Designing a minibinder against a phosphoribosyltransferase domain-containing protein

The target is a phosphoribosyltransferase domain-containing protein from Bacteroidota.

Target sequence: MPIKSLLNLFFPDLCAGCGQNLVRGEKCICFSCQMKLAYTDYHKNEENPVSRLFYGRCSIEQATAMCFYERGSTIQNLVHQLKYRSRRDVGLFLGRELGKTLKENPLYENLDFIIPVPLHKKKEKIRGYNQAEVIVEGLFETLNLPVATDVLYRAEFTETQTKKKRWDRYENVKNMFAIRNPEKIKGKHLLLIDDVITTGATIEACAKHLLEVEGVKVSIAGLASSA

Starting binder sequence: MSRRRRDDDDSVTDEELDQLLDALAAGDEQRAAALAAELAARQTLDFFRHRFRKRLRAYMKRHRLSARQRERMIRRSRRLLAAYEESRQ

In silico complex, binder last:
Amino acid sequence: MPIKSLLNLFFPDLCAGCGQNLVRGEKCICFSCQMKLAYTDYHKNEENPVSRLFYGRCSIEQATAMCFYERGSTIQNLVHQLKYRSRRDVGLFLGRELGKTLKENPLYENLDFIIPVPLHKKKEKIRGYNQAEVIVEGLFETLNLPVATDVLYRAEFTETQTKKKRWDRYENVKNMFAIRNPEKIKGKHLLLIDDVITTGATIEACAKHLLEVEGVKVSIAGLASSA
Amino acid sequence: MSRRRRDDDDSVTDEELDQLLDALAAGDEQRAAALAAELAARQTLDFFRHRFRKRLRAYMKRHRLSARQRERMIRRSRRLLAAYEESRQ
Repeated sequence: MPIKSLLNLFFPDLCAGCGQNLVRGEKCICFSCQMKLAYTDYHKNEENPVSRLFYGRCSIEQATAMCFYERGSTIQNLVHQLKYRSRRDVGLFLGRELGKTLKENPLYENLDFIIPVPLHKKKEKIRGYNQAEVIVEGLFETLNLPVATDVLYRAEFTETQTKKKRWDRYENVKNMFAIRNPEKIKGKHLLLIDDVITTGATIEACAKHLLEVEGVKVSIAGLASSA
Repeated sequence: MSRRRRDDDDSVTDEELDQLLDALAAGDEQRAAALAAELAARQTLDFFRHRFRKRLRAYMKRHRLSARQRERMIRRSRRLLAAYEESRQ
């Protein structure tokens, strides 16, 4: 019992955005930093800059990103902490915010499964986790849609395949994906989740593999987009 | 105005949030605290905080608040929410 009080004296709760002390009722990110999040409201319109990334390339139902992704923005800083500073709590917080945002449009509530974009095993080993999975944990707490982490995977390669000349230089390998348990998702409408959507190339590759399963529909959401 | 289904059988309206924000802008701490307590009780605190932040952004834009006025509103809002959380004990 006194141990928790002693730990707070040496390790106070600090805002992930600005580094200042949190006040009562604040968790992870202070009110001031939360007010600096630049919301797109793209989820309110089927046609938006994110959905347009896929026009003519991939047949998706809808797409959105919660925040504008700009240099120096609060969301960029927070995503960096999630990716490189082991701040899982930031990922959970942002995932909850995404879920609350998506609930503003009923079309995001009537989906069957949430699916996180898988991270390369090399990056996951370095980071200790997949940031998309952490975001999805937070999203589940607020949107309350089932999560499927046993369907979409990065393609696995044997040691012999990875020793091929220029293996690490083939950009297409980054986007190789595989589907497992296709009967689980047959005929289902999936919500594909990533942290930042830039060109949409990674999500497009994921969506195309999922769409090969009979009757599957795909919607897309991310924390931020530069589109 | 017709809205799509939301978690708003007990939810706070934009007009009610604007009354709270007007009190904050006027520096009427007692009225702001009373309104916040009434409005926060209608839903989970997490959803109230989320809704409050979104409405505050819209309020500051609509009223064309200066940088100093925006900072003051943010500071007052932070104090209000912290005080409400403390009073719930």

All structures and binding outcomes here come from computed, scored models of the complex, not from measurements.

Round 1 makes the replacements R57N, R78M and E85R in the starting binder. R57, on helix 3, hydrogen-bonds to the backbone of target Q34 and lies against M35 and Y39. R78, on helix 4, forms a salt bridge with target E26, bonds to the N21 backbone and rests on V23 and F31. Further along that helix, E85 touches target R24 and G25. The variant ranks far lower and cannot be placed reliably on the target. Losing the arginines' polar contacts is a likely cause, though the three effects cannot be separated.

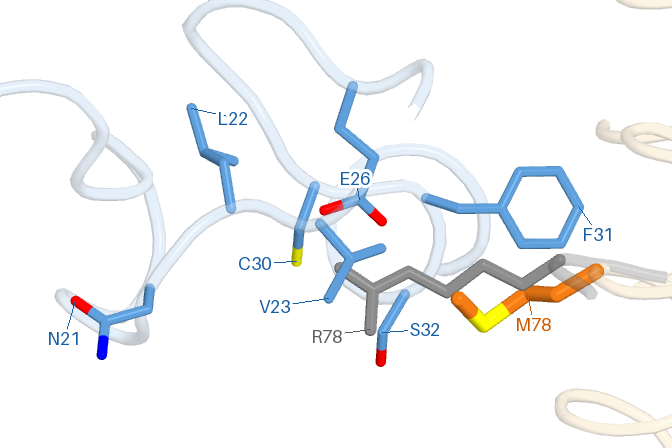
R78M near target N21, V23, E26 and F31, with the old side chain in gray, the new one in orange and target residues in blue. Dashes in these pictures mark polar contacts in a single prediction; the description keeps to bonds found in a majority of the models.

Round 2 tries F47Y and E85N on the same parent sequence. F47, on helix 3, leans on target K100 and K103, while E85 meets the target loop at R24 and G25. Predicted affinity falls. Y47 finds no lasting partner and N85 only grazes the loop, losses that seem to outweigh a new hydrogen bond from binder R49 to the target G25 backbone.

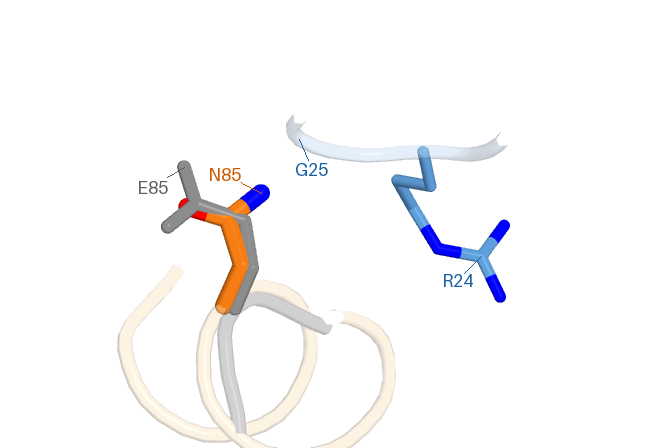
E85N beside target R24 and G25.

Round 3 pairs D46W with R57D, both on helix 3. D46 only brushes target K100, whereas R57 engages target Q34, M35 and Y39. The result is a much poorer predicted binder, with no dependable binding geometry. A short, negative aspartate cannot donate arginine's hydrogen bond to a backbone carbonyl, which may explain the drop, although the bulky tryptophan could contribute.

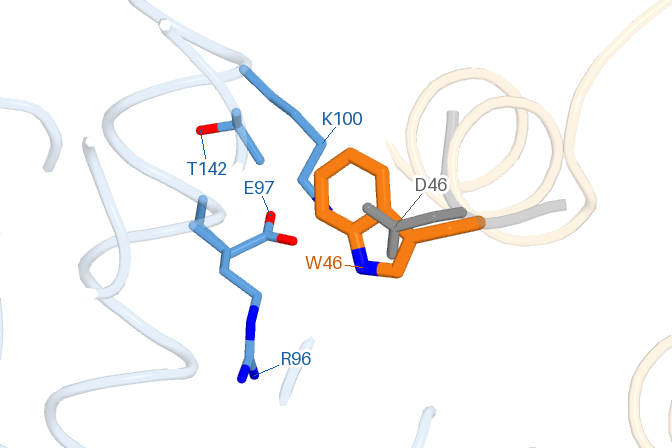
D46W, overlaid on the parent's pose, near target R96, E97 and K100.

Round 4 introduces F52W, R53Y and R78H. All three original residues touch target F31. R53, on helix 3, also contacts target M35, hydrogen-bonds to Q34 and forms a salt bridge with E97. By the score this variant is far inferior, and its position on the target is uncertain. Arginine offers both a hydrocarbon stem for packing and a charged tip for pairing, a combination these rings probably cannot reproduce.

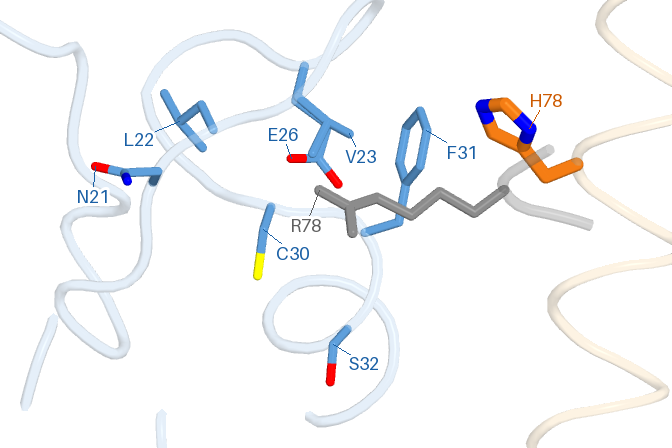
R78H among target N21, V23, E26 and F31.

In round 5, helix 4 receives R78P and L81Y. L81 sits against target F31, as does R78 while it reaches target N21 and E26. Predicted affinity is far lower, and no trustworthy complex emerges. Proline removes the charged contact and tends to disrupt a helix, and tyrosine may be too large for the leucine's place.

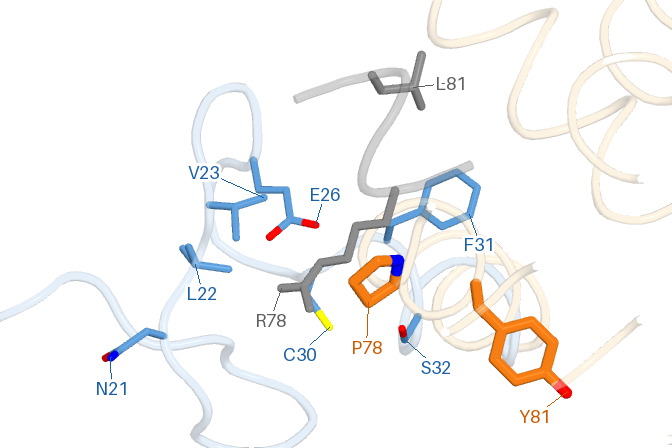
R78P and L81Y, overlaid on the parent's pose, near target N21, E26 and F31.

Round 6 combines R78A with Q89D. R78 links target N21, V23, E26 and F31, and Q89, at the binder's C-terminus, lightly touches target R24. The design ranks much lower. A78 still contacts F31 but makes none of the polar links, and D89 has no stable partner. Binder R57 loses target Q34 and Y39, and binder E85 loses R24. New contacts from binder H50 to target Y39 and from binder E86 to R24, the latter a salt bridge, do not compensate. This suggests that nonpolar contact alone is not enough at position 78.

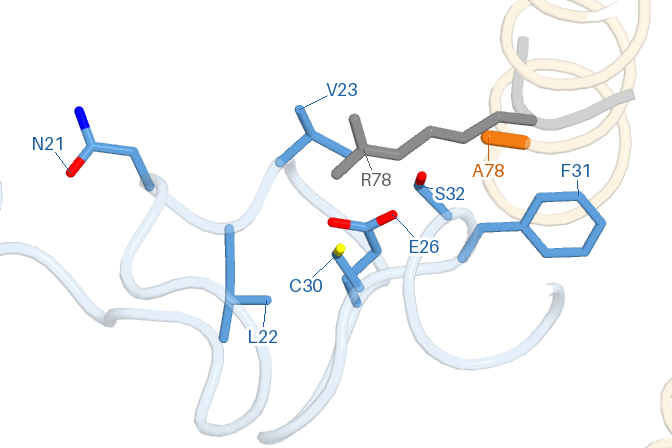
R78A with target N21, V23, E26 and F31.

Round 7 tests D46N, M60K and I74E. D46 and M60 make only glancing contact with target K100 and M35, respectively, while I74, on helix 4, nestles against target F31, S32 and M35. Predicted affinity falls steeply, and the model settles on no convincing arrangement. Placing charges beside the nonpolar F31 and M35 is plausibly the main cost.

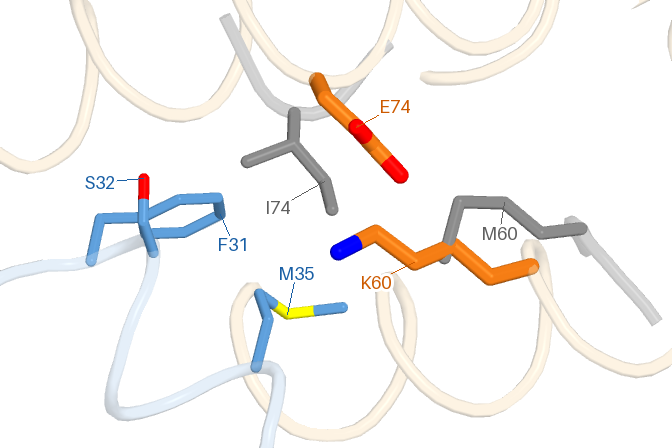
I74E and M60K, overlaid on the parent's pose, near target F31, S32 and M35.

Round 8 makes I74R and R78N, a turn apart on helix 4, where both original side chains touch target F31 and R78 pairs with target E26. This is a far poorer predicted binder, too uncertain in placement for its contacts to be read. Arginine at 74 probably brings charge to a greasy patch, while asparagine at 78 cannot keep the salt bridge.

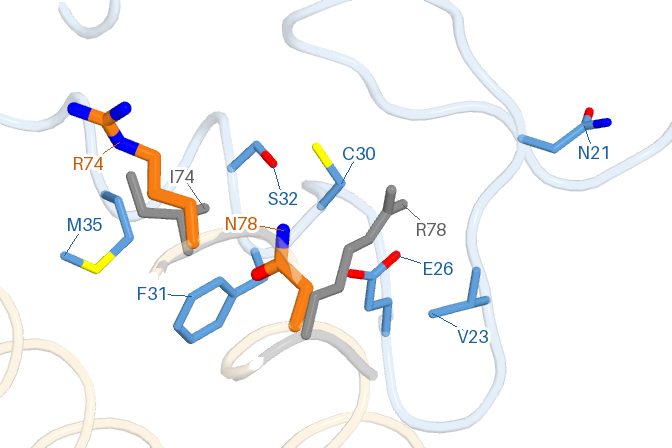
R78N and I74R, overlaid on the parent's pose, near target E26, F31, S32 and M35.

Round 9 brings D9P, T13S and H50F. D9 and T13 are loop residues with no persistent target contact. H50, on helix 3, hydrogen-bonds to target E97 and rests on K100. Predicted affinity rises, and all three replacements enter the parent sequence. F50 lies among target Y39, K100, T101 and E104, and binder R57 gains hydrogen bonds to the backbone of target M35 and L37. P9 merely skims target K103 and E104, and S13 has no regular partner. The broader packing of the phenyl ring is the likeliest explanation, but it is not tested alone.

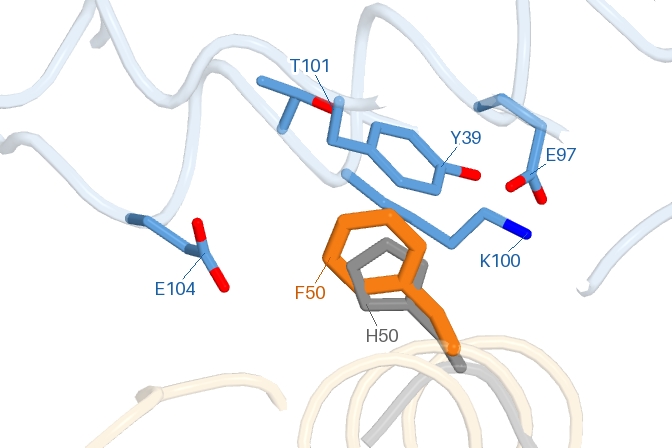
H50F among target Y39, E97, K100, T101 and E104.

Round 10 applies D46R and R78L to the new parent sequence, in which D46 forms a salt bridge with target K100 and R78 retains its bridge to target E26. The variant is far inferior by the score and has no reliable docking position. Both charge pairs are presumably lost, since leucine is neutral and arginine would repel the lysine.

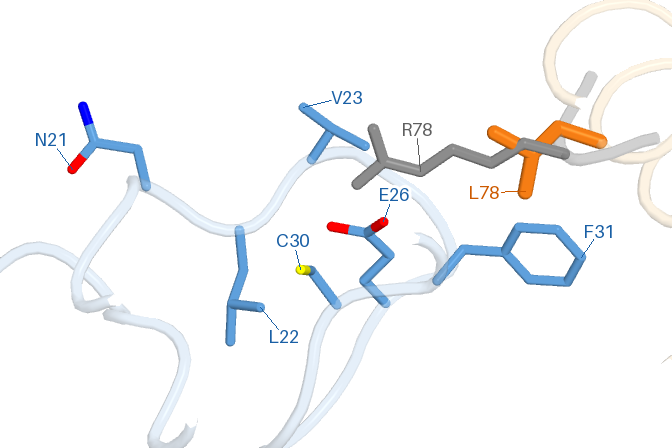
R78L near target N21, V23, E26 and F31.

Round 11 tries P9L, K54R and I74R. P9 lies at the edge of target K103 and E104, and I74 contacts target F31 and S32. K54, on helix 3, touches target Y39 and forms salt bridges with D41 and E104, close to the like-charged K44. The design ranks far lower, with no well-defined complex. K54R preserves the charge, so suspicion falls on I74R, shared with round 8, though neither round isolates it.

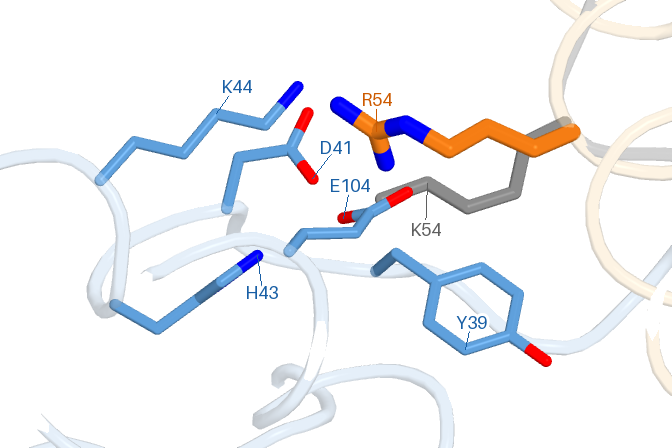
K54R, overlaid on the parent's pose, near target Y39, D41, K44 and E104.

Round 12 places L81M, A82I and E85I on helix 4. L81 rests on target F31, A82 grazes target V23 and R24, and E85 contacts target G25. Predicted affinity is lower. M81 and I85 keep only faint contact with those partners, and I82 gains nothing from its bulk. Looser packing along this helix may be responsible, even though binder R57 picks up a contact with target A38.

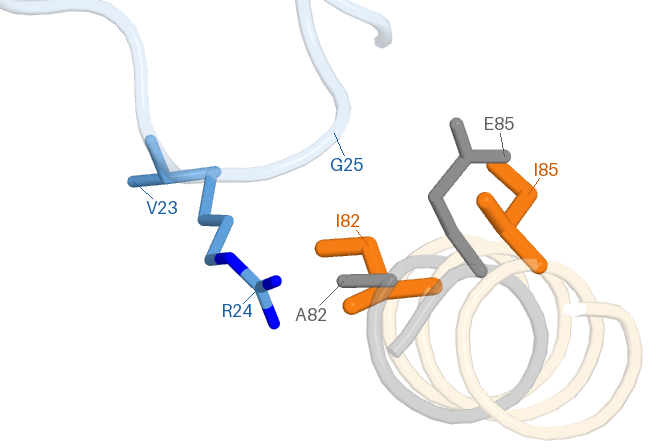
A82I and E85I beside target V23, R24 and G25.

Round 13 makes D46F, R57T and S77N. D46 pairs with target K100, R57 bonds to the backbone of target M35 and L37, and S77, on helix 4, sits against target F31. Predicted affinity falls sharply, leaving the binding geometry unresolved. Threonine is probably too short to reach the backbone, but the lost salt bridge or crowding at F31 could also matter.

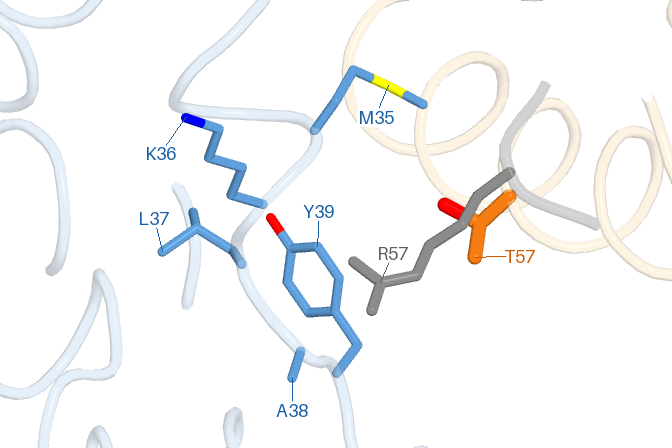
R57T, overlaid on the parent's pose, near target M35, L37, A38 and Y39.

Round 14 tests L56Y, I74L and S77G. All three original residues border target F31, with L56, on helix 3, also touching target M35 and I74 touching target S32. The variant ranks much lower and lacks a credible placement. Since no charge changes, shape may matter here as well as hydrophobicity. Glycine may also weaken helix 4.

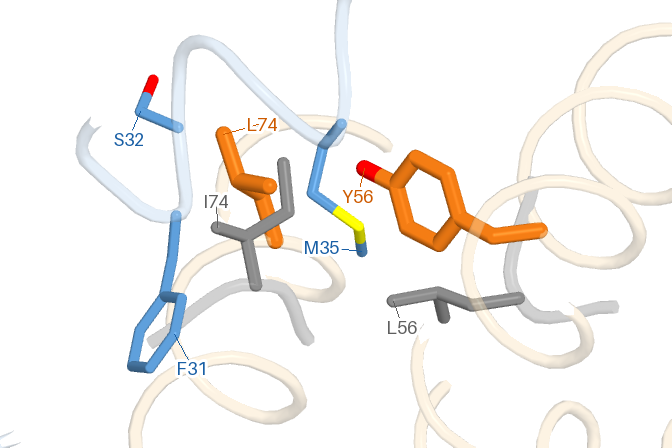
I74L and L56Y around target F31, S32 and M35.

Round 15 combines F47D, F52R and E86Y. On helix 3, F47 contacts target K100 and F52 contacts target F31, while E86, on helix 4, touches target R24. A much poorer predicted binder results. D47 forms a salt bridge with K100 and Y86 stays against R24, but R52 hardly reaches F31. The binder shifts, and its F50 loses target Y39, T101 and E104. The added charge pair apparently cannot pay for the lost aromatic packing.

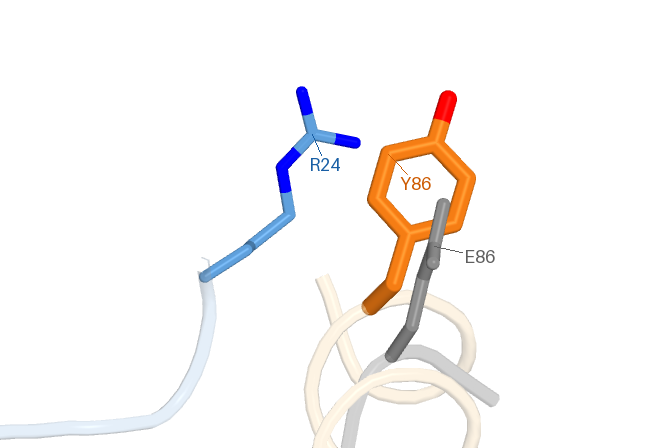
E86Y beside target R24.

Round 16 introduces E85V and Q89E. In the parent sequence, E85 lies against target G25 and Q89 just brushes target R24. The variant ranks higher, and both replacements are carried forward. V85 contacts R24 and G25, E89 rests against R24 and forms a salt bridge with it, and binder R49 gains a hydrogen bond to the G25 backbone. Glutamate may supply reach that aspartate lacks in round 6. Neither replacement can take sole credit, and I85 in round 12 cautions against assuming that any nonpolar residue will help.

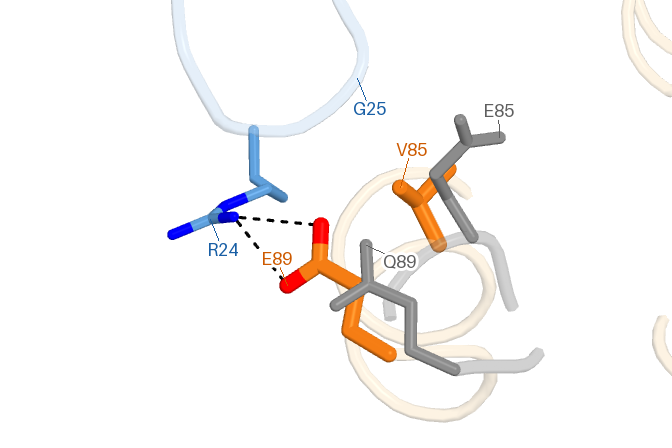
E85V and Q89E beside target R24 and G25.

Round 17 tries R4D, D10N and E86A. R4 and D10 lie in the binder's N-terminal loop without lasting target contacts, and E86 now only grazes target R24. Predicted affinity is about the same, so the parent sequence is retained. D4 and N10 remain unengaged and A86 still skims R24, which suggests that these positions contribute little. Binder F50 loses a contact with target E97 at no evident cost.

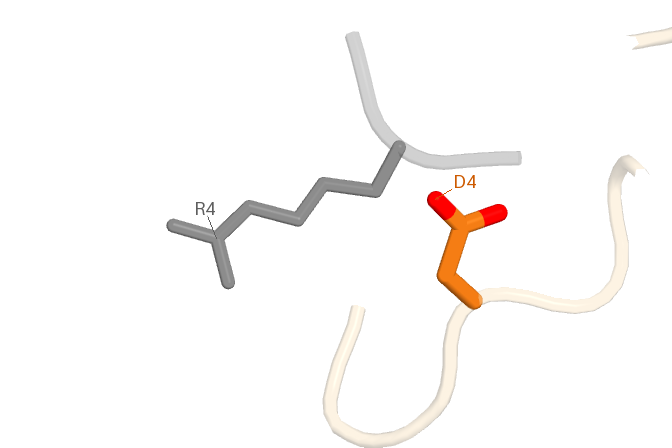
R4D, with the old binder overlaid on the new pose and no target residue near enough to draw.

The best design is that of round 16, carrying D9P, T13S, H50F, E85V and Q89E. It is far superior to the start by the score, and its interface is predicted with confidence.

Final binder sequence: MSRRRRDDPDSVSDEELDQLLDALAAGDEQRAAALAAELAARQTLDFFRFRFRKRLRAYMKRHRLSARQRERMIRRSRRLLAAYVESRE

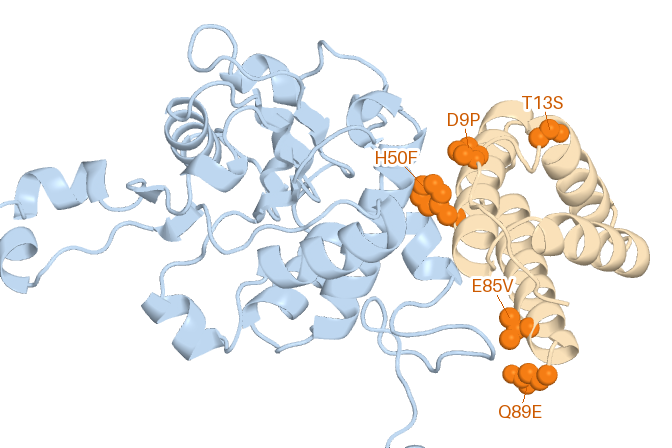
The whole final complex, with the target in pale blue, the binder in pale orange and side chains that differ from the start as orange spheres.

The predictions favor a binder whose helices 3 and 4 fit closely around target F31 and M35, using aromatic F52, aliphatic L56, I74 and L81, and small S77. Around this patch they favor long, positive binder side chains: R53 for target Q34 and E97, K54 for target D41 and E104, R57 for the target backbone around Q34, and R78 for target N21 and E26. The best models also place a phenyl ring at binder position 50 among target Y39, K100 and T101, with binder F47 and acidic D46 against K100. At the target's R24 and G25 loop, they favor valine at binder position 85 together with glutamate at 89.

Because every round changes several residues, the preference at any one position remains an inference. Taken together, the predictions argue against giving up the binder's arginines at 57 and 78, putting charge or extra bulk in the nonpolar positions facing target F31, and introducing proline or glycine into helix 4.